# Mutations at the interface of a minibinder and an HxlR family regulator

The target was an HxlR family transcriptional regulator from Ohtaekwangia koreensis, or possibly one domain of it. The site was a largely helical surface that mixed hydrophobic side chains with polar and charged ones.

Target sequence: MVAKKENSTNSLNNKVLTKCPMSYTIEMIGGRWKTIILYQLRNDSLRFGQLKKMLPLITEKMLAQQLKQLEIDGLVVRDAKKAIPPHVEYYLSESGKTLLPILTSMADWGQNHNPLTKEC

Starting binder sequence: SDEEERAIEEAARRIREAAEAGDREALERAFEVFKVLLVRRYGIKLSFLEQIEEAFLESFDEAMRS

The 66-residue binder had three helices, all of which met the target helix running from S95 to H113. Its third helix and the preceding loop also reached target K34, T35, L38, D73 and L75. All structures, and every gain, loss or retention of binding, were computed rather than measured. Each candidate was made from the best design so far and compared with it.

## Along the target's S95–H113 helix

The first candidate combined E20V in helix 1 with E58V in helix 3. Binder E20 had grazed target W109, whereas E58 had no consistent partner. The candidate scored below the starting design. It could not be placed reliably on the target, so contacts offered no explanation, and neither mutation could be singled out.

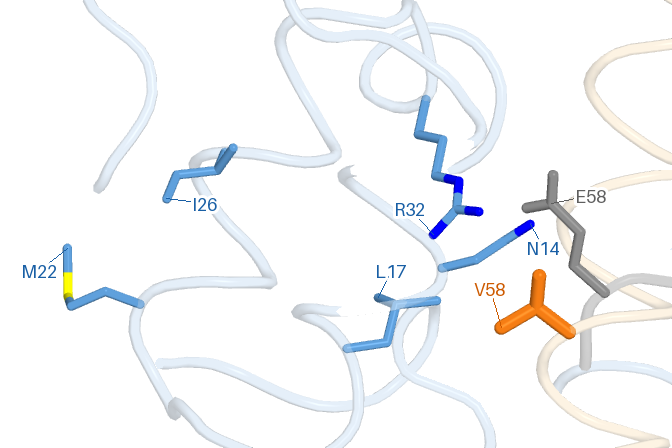
Binder E58V near target M22, I26 and R32, with the old side chain in gray, the new one in orange and target residues in blue. Here and below, any dashes link polar atoms that lie close in one sampled model; the description keeps to bonds found in a majority of the models.

F56M replaced a helix 3 ring that lay against target I102, S105 and M106. Predicted binding was essentially unchanged, and F56 was retained. The methionine kept target M106 and reached W109 in place of the other partners, suggesting that a flexible hydrophobic chain could stand in for the ring.

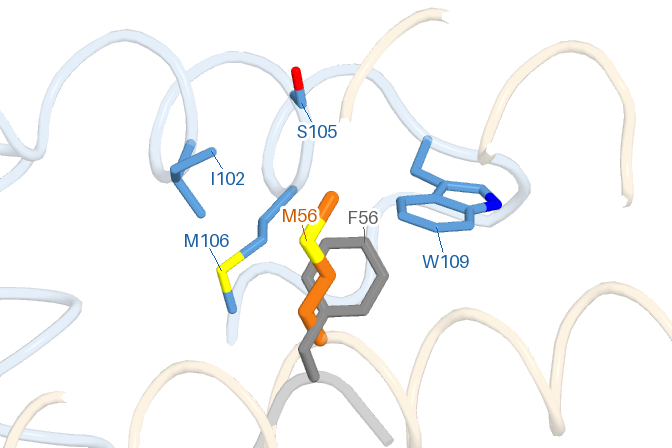
Binder F56M with target I102, S105, M106 and W109.

In helix 2, F31L and L38R altered binder residues resting on target I102 and T98, respectively. The modelled interaction became much weaker. No dependable binding orientation emerged. Loss of the ring, a charge introduced beside hydrophobic surface, or both may have been responsible.

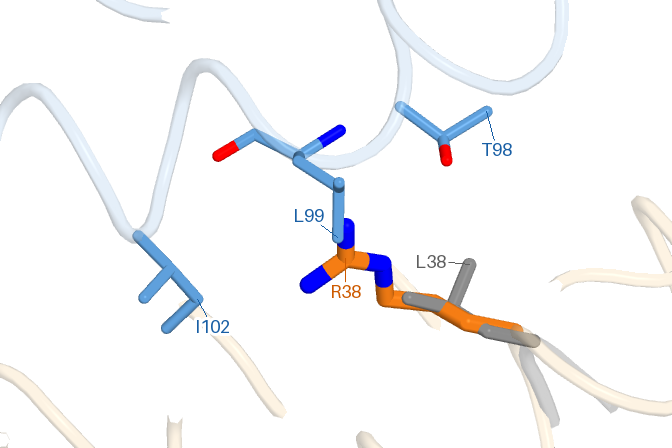
Binder L38R, overlaid on the earlier pose, with target T98, L99 and I102.

A12Y put a large aromatic side chain in helix 1, where alanine had sat against target P101. The mutation was predicted to weaken binding. The binder's placement became uncertain, plausibly because the helices approached too closely here to accommodate tyrosine.

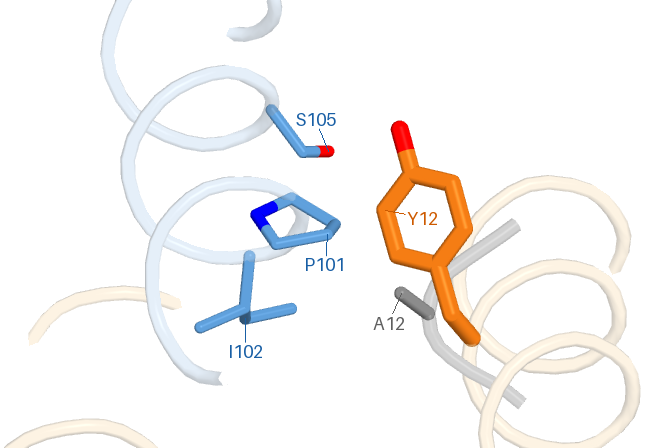
Binder A12Y beside target P101, I102 and S105.

Near the end of helix 3, A63D changed an alanine that contacted target W109 and H113. The modelled interface deteriorated. Aspartate only brushed W109, and neighboring binder M64 lost its packing on that ring. A carboxylate, which favors water, was probably a poorer partner for tryptophan than a methyl group.

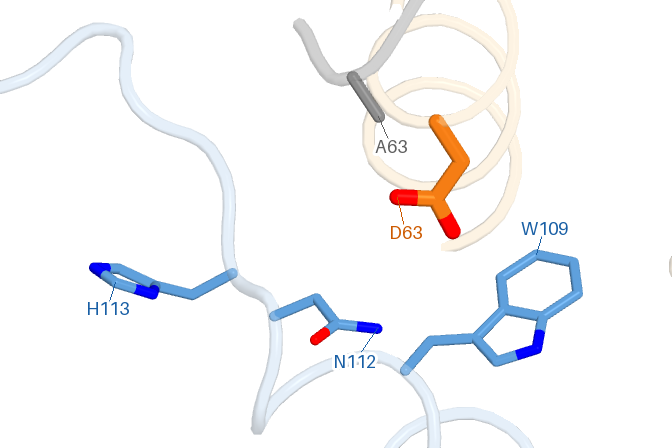
Binder A63D with target W109, N112 and H113.

## The binder loop and the start of helix 3

I44G removed a loop side chain that had leaned on target L75. This candidate scored far below the starting design and had no well-defined bound position. Glycine probably cost hydrophobic packing and may also have loosened the connection between helices 2 and 3.

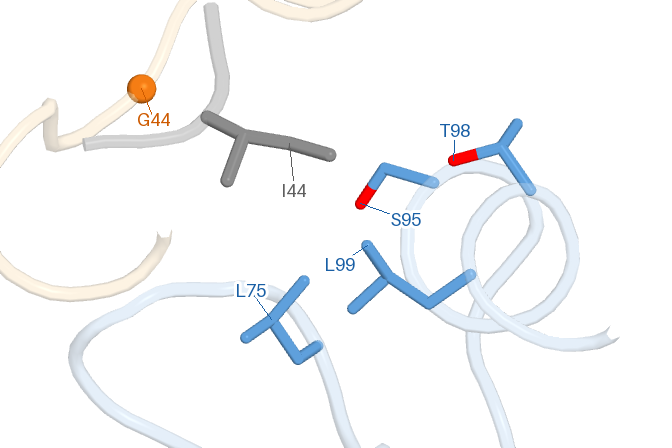
Binder I44G, superimposed on the earlier pose, with target L75, S95, T98 and L99.

Early in helix 3, L49H replaced a leucine in only marginal contact with target L99. Predicted binding weakened sharply, and the arrangement of the complex was uncertain. So light a contact did not explain the loss; the leucine may have supported the binder's own fold.

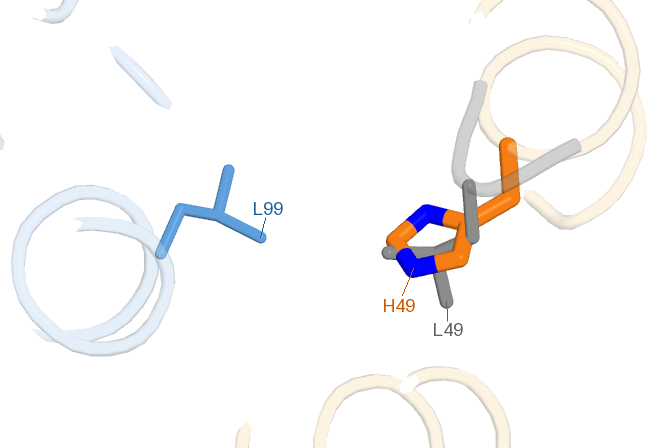
Binder L49H and target L99, shown in the earlier pose.

F48Q substituted a polar amide for a helix 3 ring nestled among target K34, L38 and L75. The modelled interface deteriorated severely, leaving no trustworthy placement. The target's leucines and the hydrocarbon stem of its lysine likely needed a nonpolar partner.

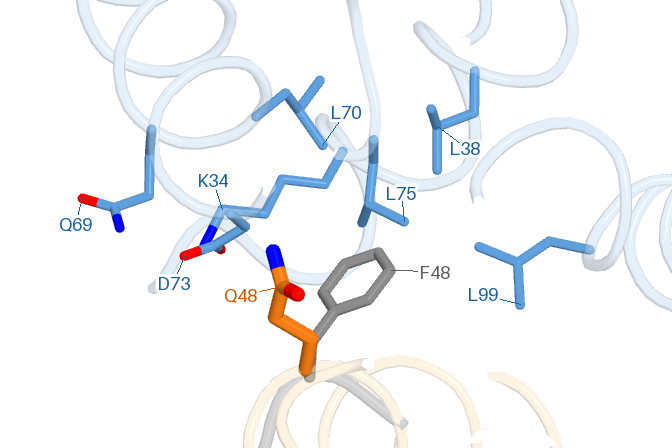
Binder F48Q, laid onto the earlier pose, among target K34, L38, L70 and L75.

## Around target D73, I102 and W109

F31Y added a hydroxyl to the helix 2 ring that touched target I102. The modelled interaction got weaker, and new contacts could not be assigned reliably. The hydroxyl may have been partly buried without a hydrogen-bond partner.

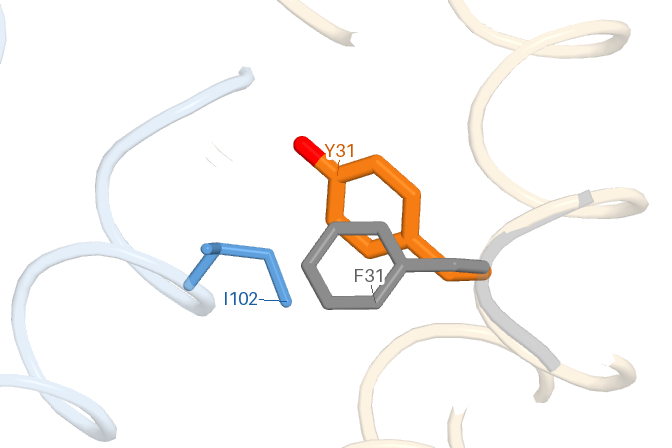
Binder F31Y next to target I102, overlaid on the earlier pose.

F31K changed the same partner of target I102 and was paired with K45A, at a loop lysine that formed a salt bridge with target D73. Together they were predicted to weaken binding greatly. No clear bound arrangement was found. A charge in hydrophobic surroundings and the missing salt bridge were both plausible causes.

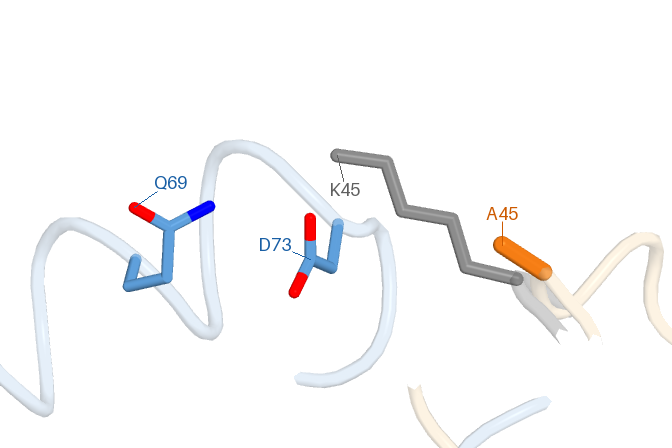
Binder K45A with target Q69 and D73, shown in the earlier pose.

A19Q in helix 1 and S59E in helix 3 both lay near target W109, which the alanine had packed against and the serine had skimmed. The candidate scored far below the starting design, with its orientation unresolved. Crowding by glutamine or a negative charge near the ring could have contributed.

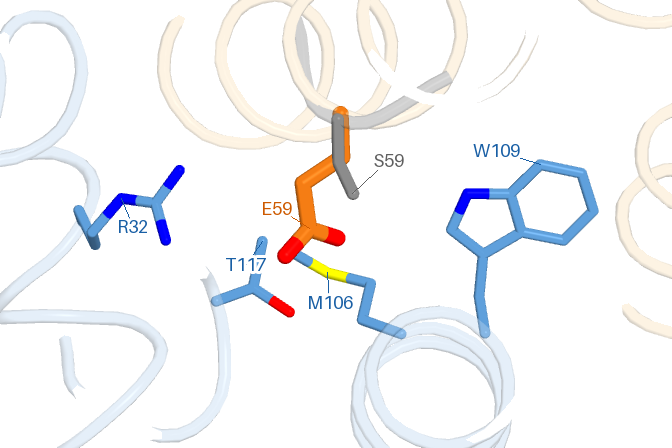
Binder S59E, superimposed on the earlier pose, with target R32, M106 and W109.

K45E reversed the charge facing target D73, while F56L shortened the side chain on target I102, S105 and M106. The modelled interaction became far weaker and yielded no reliable structure for the complex. Repulsion from D73 was a reasonable suspect, although tolerance of methionine at binder position 56 did not establish that branched leucine would fit.

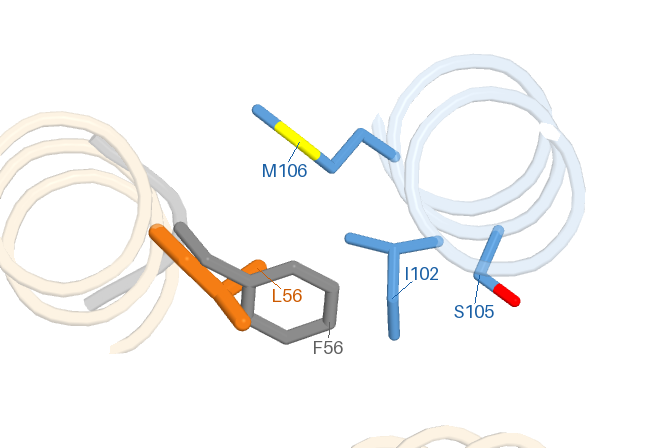
Binder F56L, laid onto the earlier pose, with target I102, S105 and M106.

## Near target T98, P101 and M106

Y42R replaced a helix 2 tyrosine lying on target S95 and T98, and A55V enlarged a helix 3 alanine that just reached target M106. This candidate scored above the starting design, and both mutations were carried forward. Binder R42 kept the T98 contact, while V55 packed against target R32 and M106. Binder R16, I44 and I52 gained contacts with target S105, L99 and I102, respectively, whereas packing of binder F34 on target L99 and binder L38 on target T98 was lost. Valine may have filled spare space, but its contribution was not isolated.

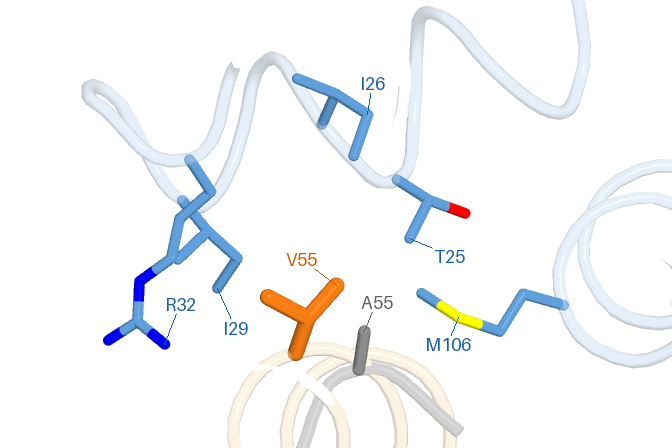
Binder A55V among target T25, I26, I29, R32 and M106.

On this new background, A12E introduced a charge at the helix 1 alanine facing target P101. Predicted binding weakened greatly, and the binder could not be positioned with confidence. As with tyrosine, limited room was a likely cause, perhaps compounded here by the cost of removing water from a carboxylate.

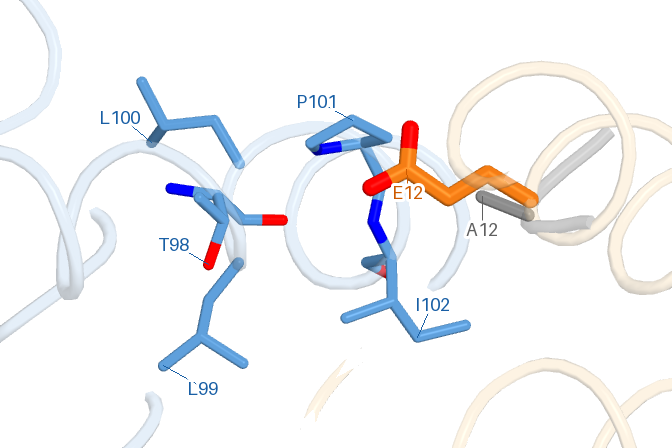
Binder A12E, overlaid on the earlier pose, near target T98, P101 and I102.

L38S in helix 2 was combined with S66Q at the binder's C terminus. Binder L38 by then only grazed target T98 and L99, and S66 had no persistent contact. The modelled interface deteriorated markedly. Neither new residue engaged the target steadily; binder F34 regained target L99, and binder R16 lost target S105. These shifts hardly explained the result, which might instead have reflected a role for leucine in the binder's own packing.

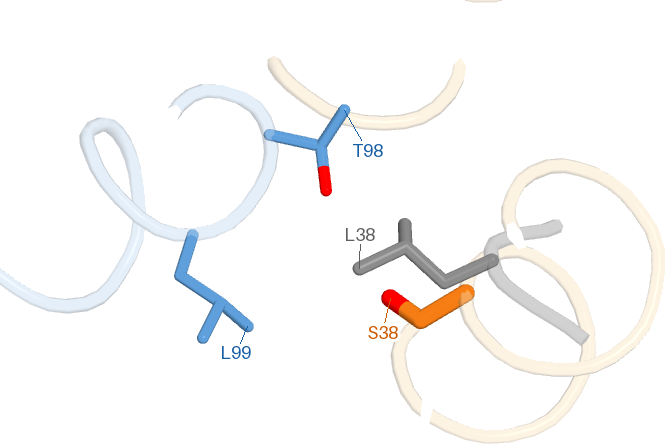
Binder L38S with target T98 and L99.

## Target R32–T35 and the edges of the site

F48M exchanged the helix 3 ring, then touching target K34, L38, L75 and L99, for a flexible nonpolar chain. The mutation was predicted to strengthen binding and became part of the best design so far. Methionine retained all these partners except L99, which binder I44 also lost. Nearby, binder Q51 gained hydrogen bonds to the backbone and side chain of target T35. Given the glutamine result, position 48 appeared to need hydrophobicity rather than a ring, and methionine may have let the helix settle more favorably.

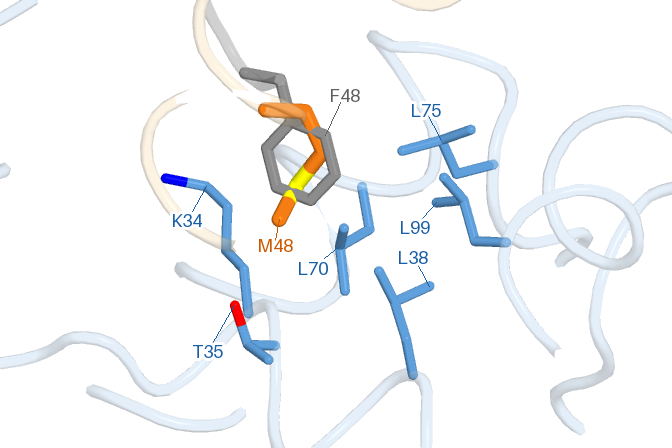
Binder F48M among target K34, T35, L38, L75 and L99.

Q51E and S59M came together in helix 3. Binder Q51 had touched target R32 as well as bonding to T35, and S59 had hydrogen-bonded to target W109, with a further backbone hydrogen bond to target N114. The modelled interaction became much stronger, and both mutations were kept. E51 preserved the glutamine's contacts and added a hydrogen bond to the backbone of target K34, while M59 packed among target P21, M22, T25, M106 and W109. Binder R16 also gained packing on target D108 and W109, and binder I52 on target L103. The carboxylate probably suited the free backbone NH groups at the start of a target helix, and methionine appeared to fill a hydrophobic recess. Their shares of the gain could not be separated.

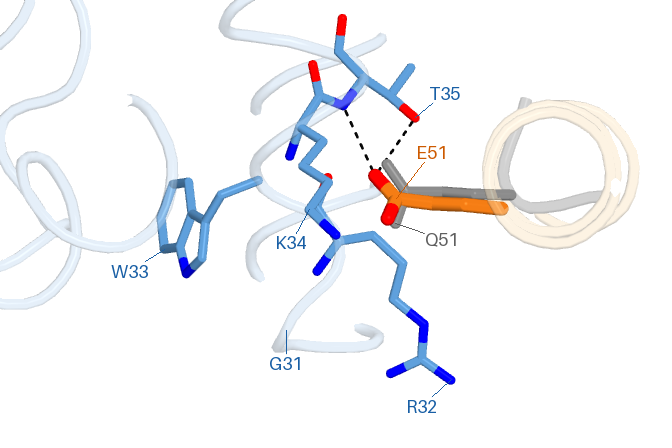
Binder Q51E beside target G31, R32, W33, K34 and T35.

R42K conserved the positive charge of the helix 2 residue resting on target T98. The candidate scored about level with the best design so far, so arginine stayed. Lysine made the same contact, suggesting that either long basic side chain sufficed.

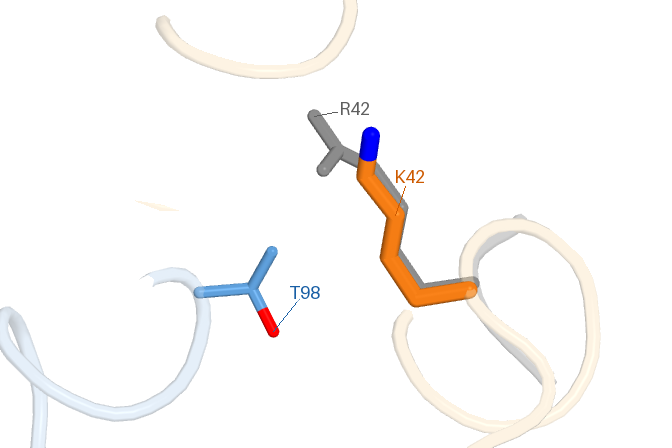
Binder R42K with target T98.

A19L enlarged the helix 1 alanine against target W109, and E51Q neutralized the glutamate that touched target R32 and hydrogen-bonded to K34 and T35. The pair was predicted to weaken binding greatly and was not kept. The binder shifted: L19 packed on W109 and made a backbone hydrogen bond with it, but Q51 merely touched target G31. Binder E9 and A12 lost target P101, and A12 also lost I102, although binder R16 gained target S105 and binder I44 gained target L75 and L99. Leucine may have wedged helix 1 away, the missing carboxylate may have released helix 3, or both.

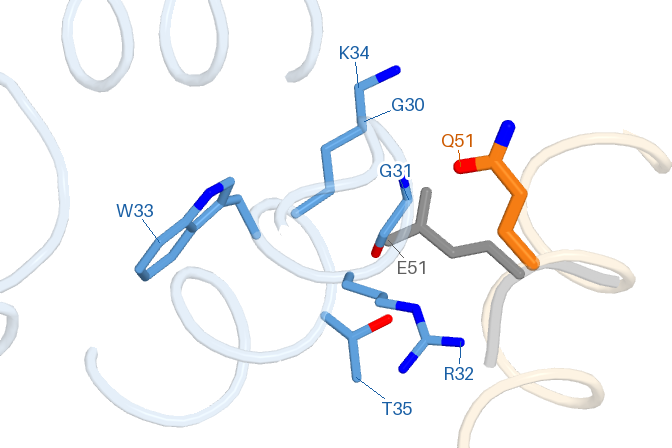
Binder E51Q with target G30, G31, R32, K34 and T35.

## The interface as a whole

The best design overall carried Y42R, F48M, Q51E, A55V and S59M. It scored far above the starting design, and its interface was predicted with confidence.

Final binder sequence: SDEEERAIEEAARRIREAAEAGDREALERAFEVFKVLLVRRRGIKLSMLEEIEEVFLEMFDEAMRS

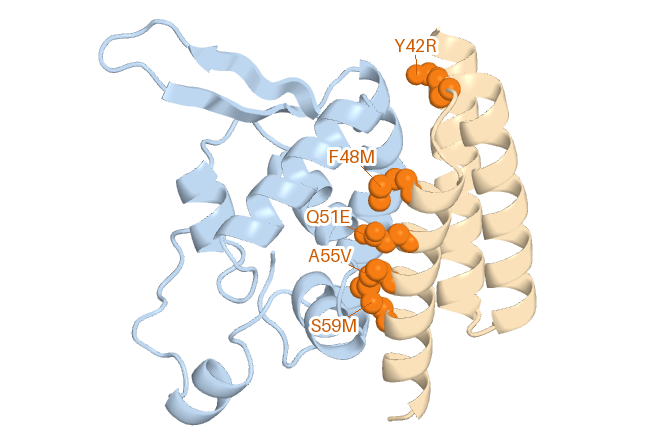
The final complex, with the target in pale blue, the binder in pale orange and side chains that differ from the start as orange spheres.

The predictions favored a broad hydrophobic face with well-placed polar contacts at its edge. Binder I15, F31, F34, I52 and F56 gathered around target I102, while binder R16, A19, F60 and M64 lay against target W109. Position 48 was best served by methionine, and position 56 accepted phenylalanine or methionine. Valine at 55, methionine at 59 and glutamate at 51 extended the interface toward target P21–T35, although each entered as half of a pair. Binder K45 kept its salt bridge with target D73, binder E54 formed one with target R32, and position 42 took arginine or lysine about equally well.

The predictions disfavored bulk or negative charge at binder A12, tyrosine at 31, glycine at 44, glutamine at 48, histidine at 49 and aspartate at 63. Less directly, paired mutations argued against enlarging binder A19, removing the positive charge at 45 or making binder L38 polar. They favored keeping alanine where the helices approached closely, and keeping the leucines beside the interface even where these scarcely reached the target.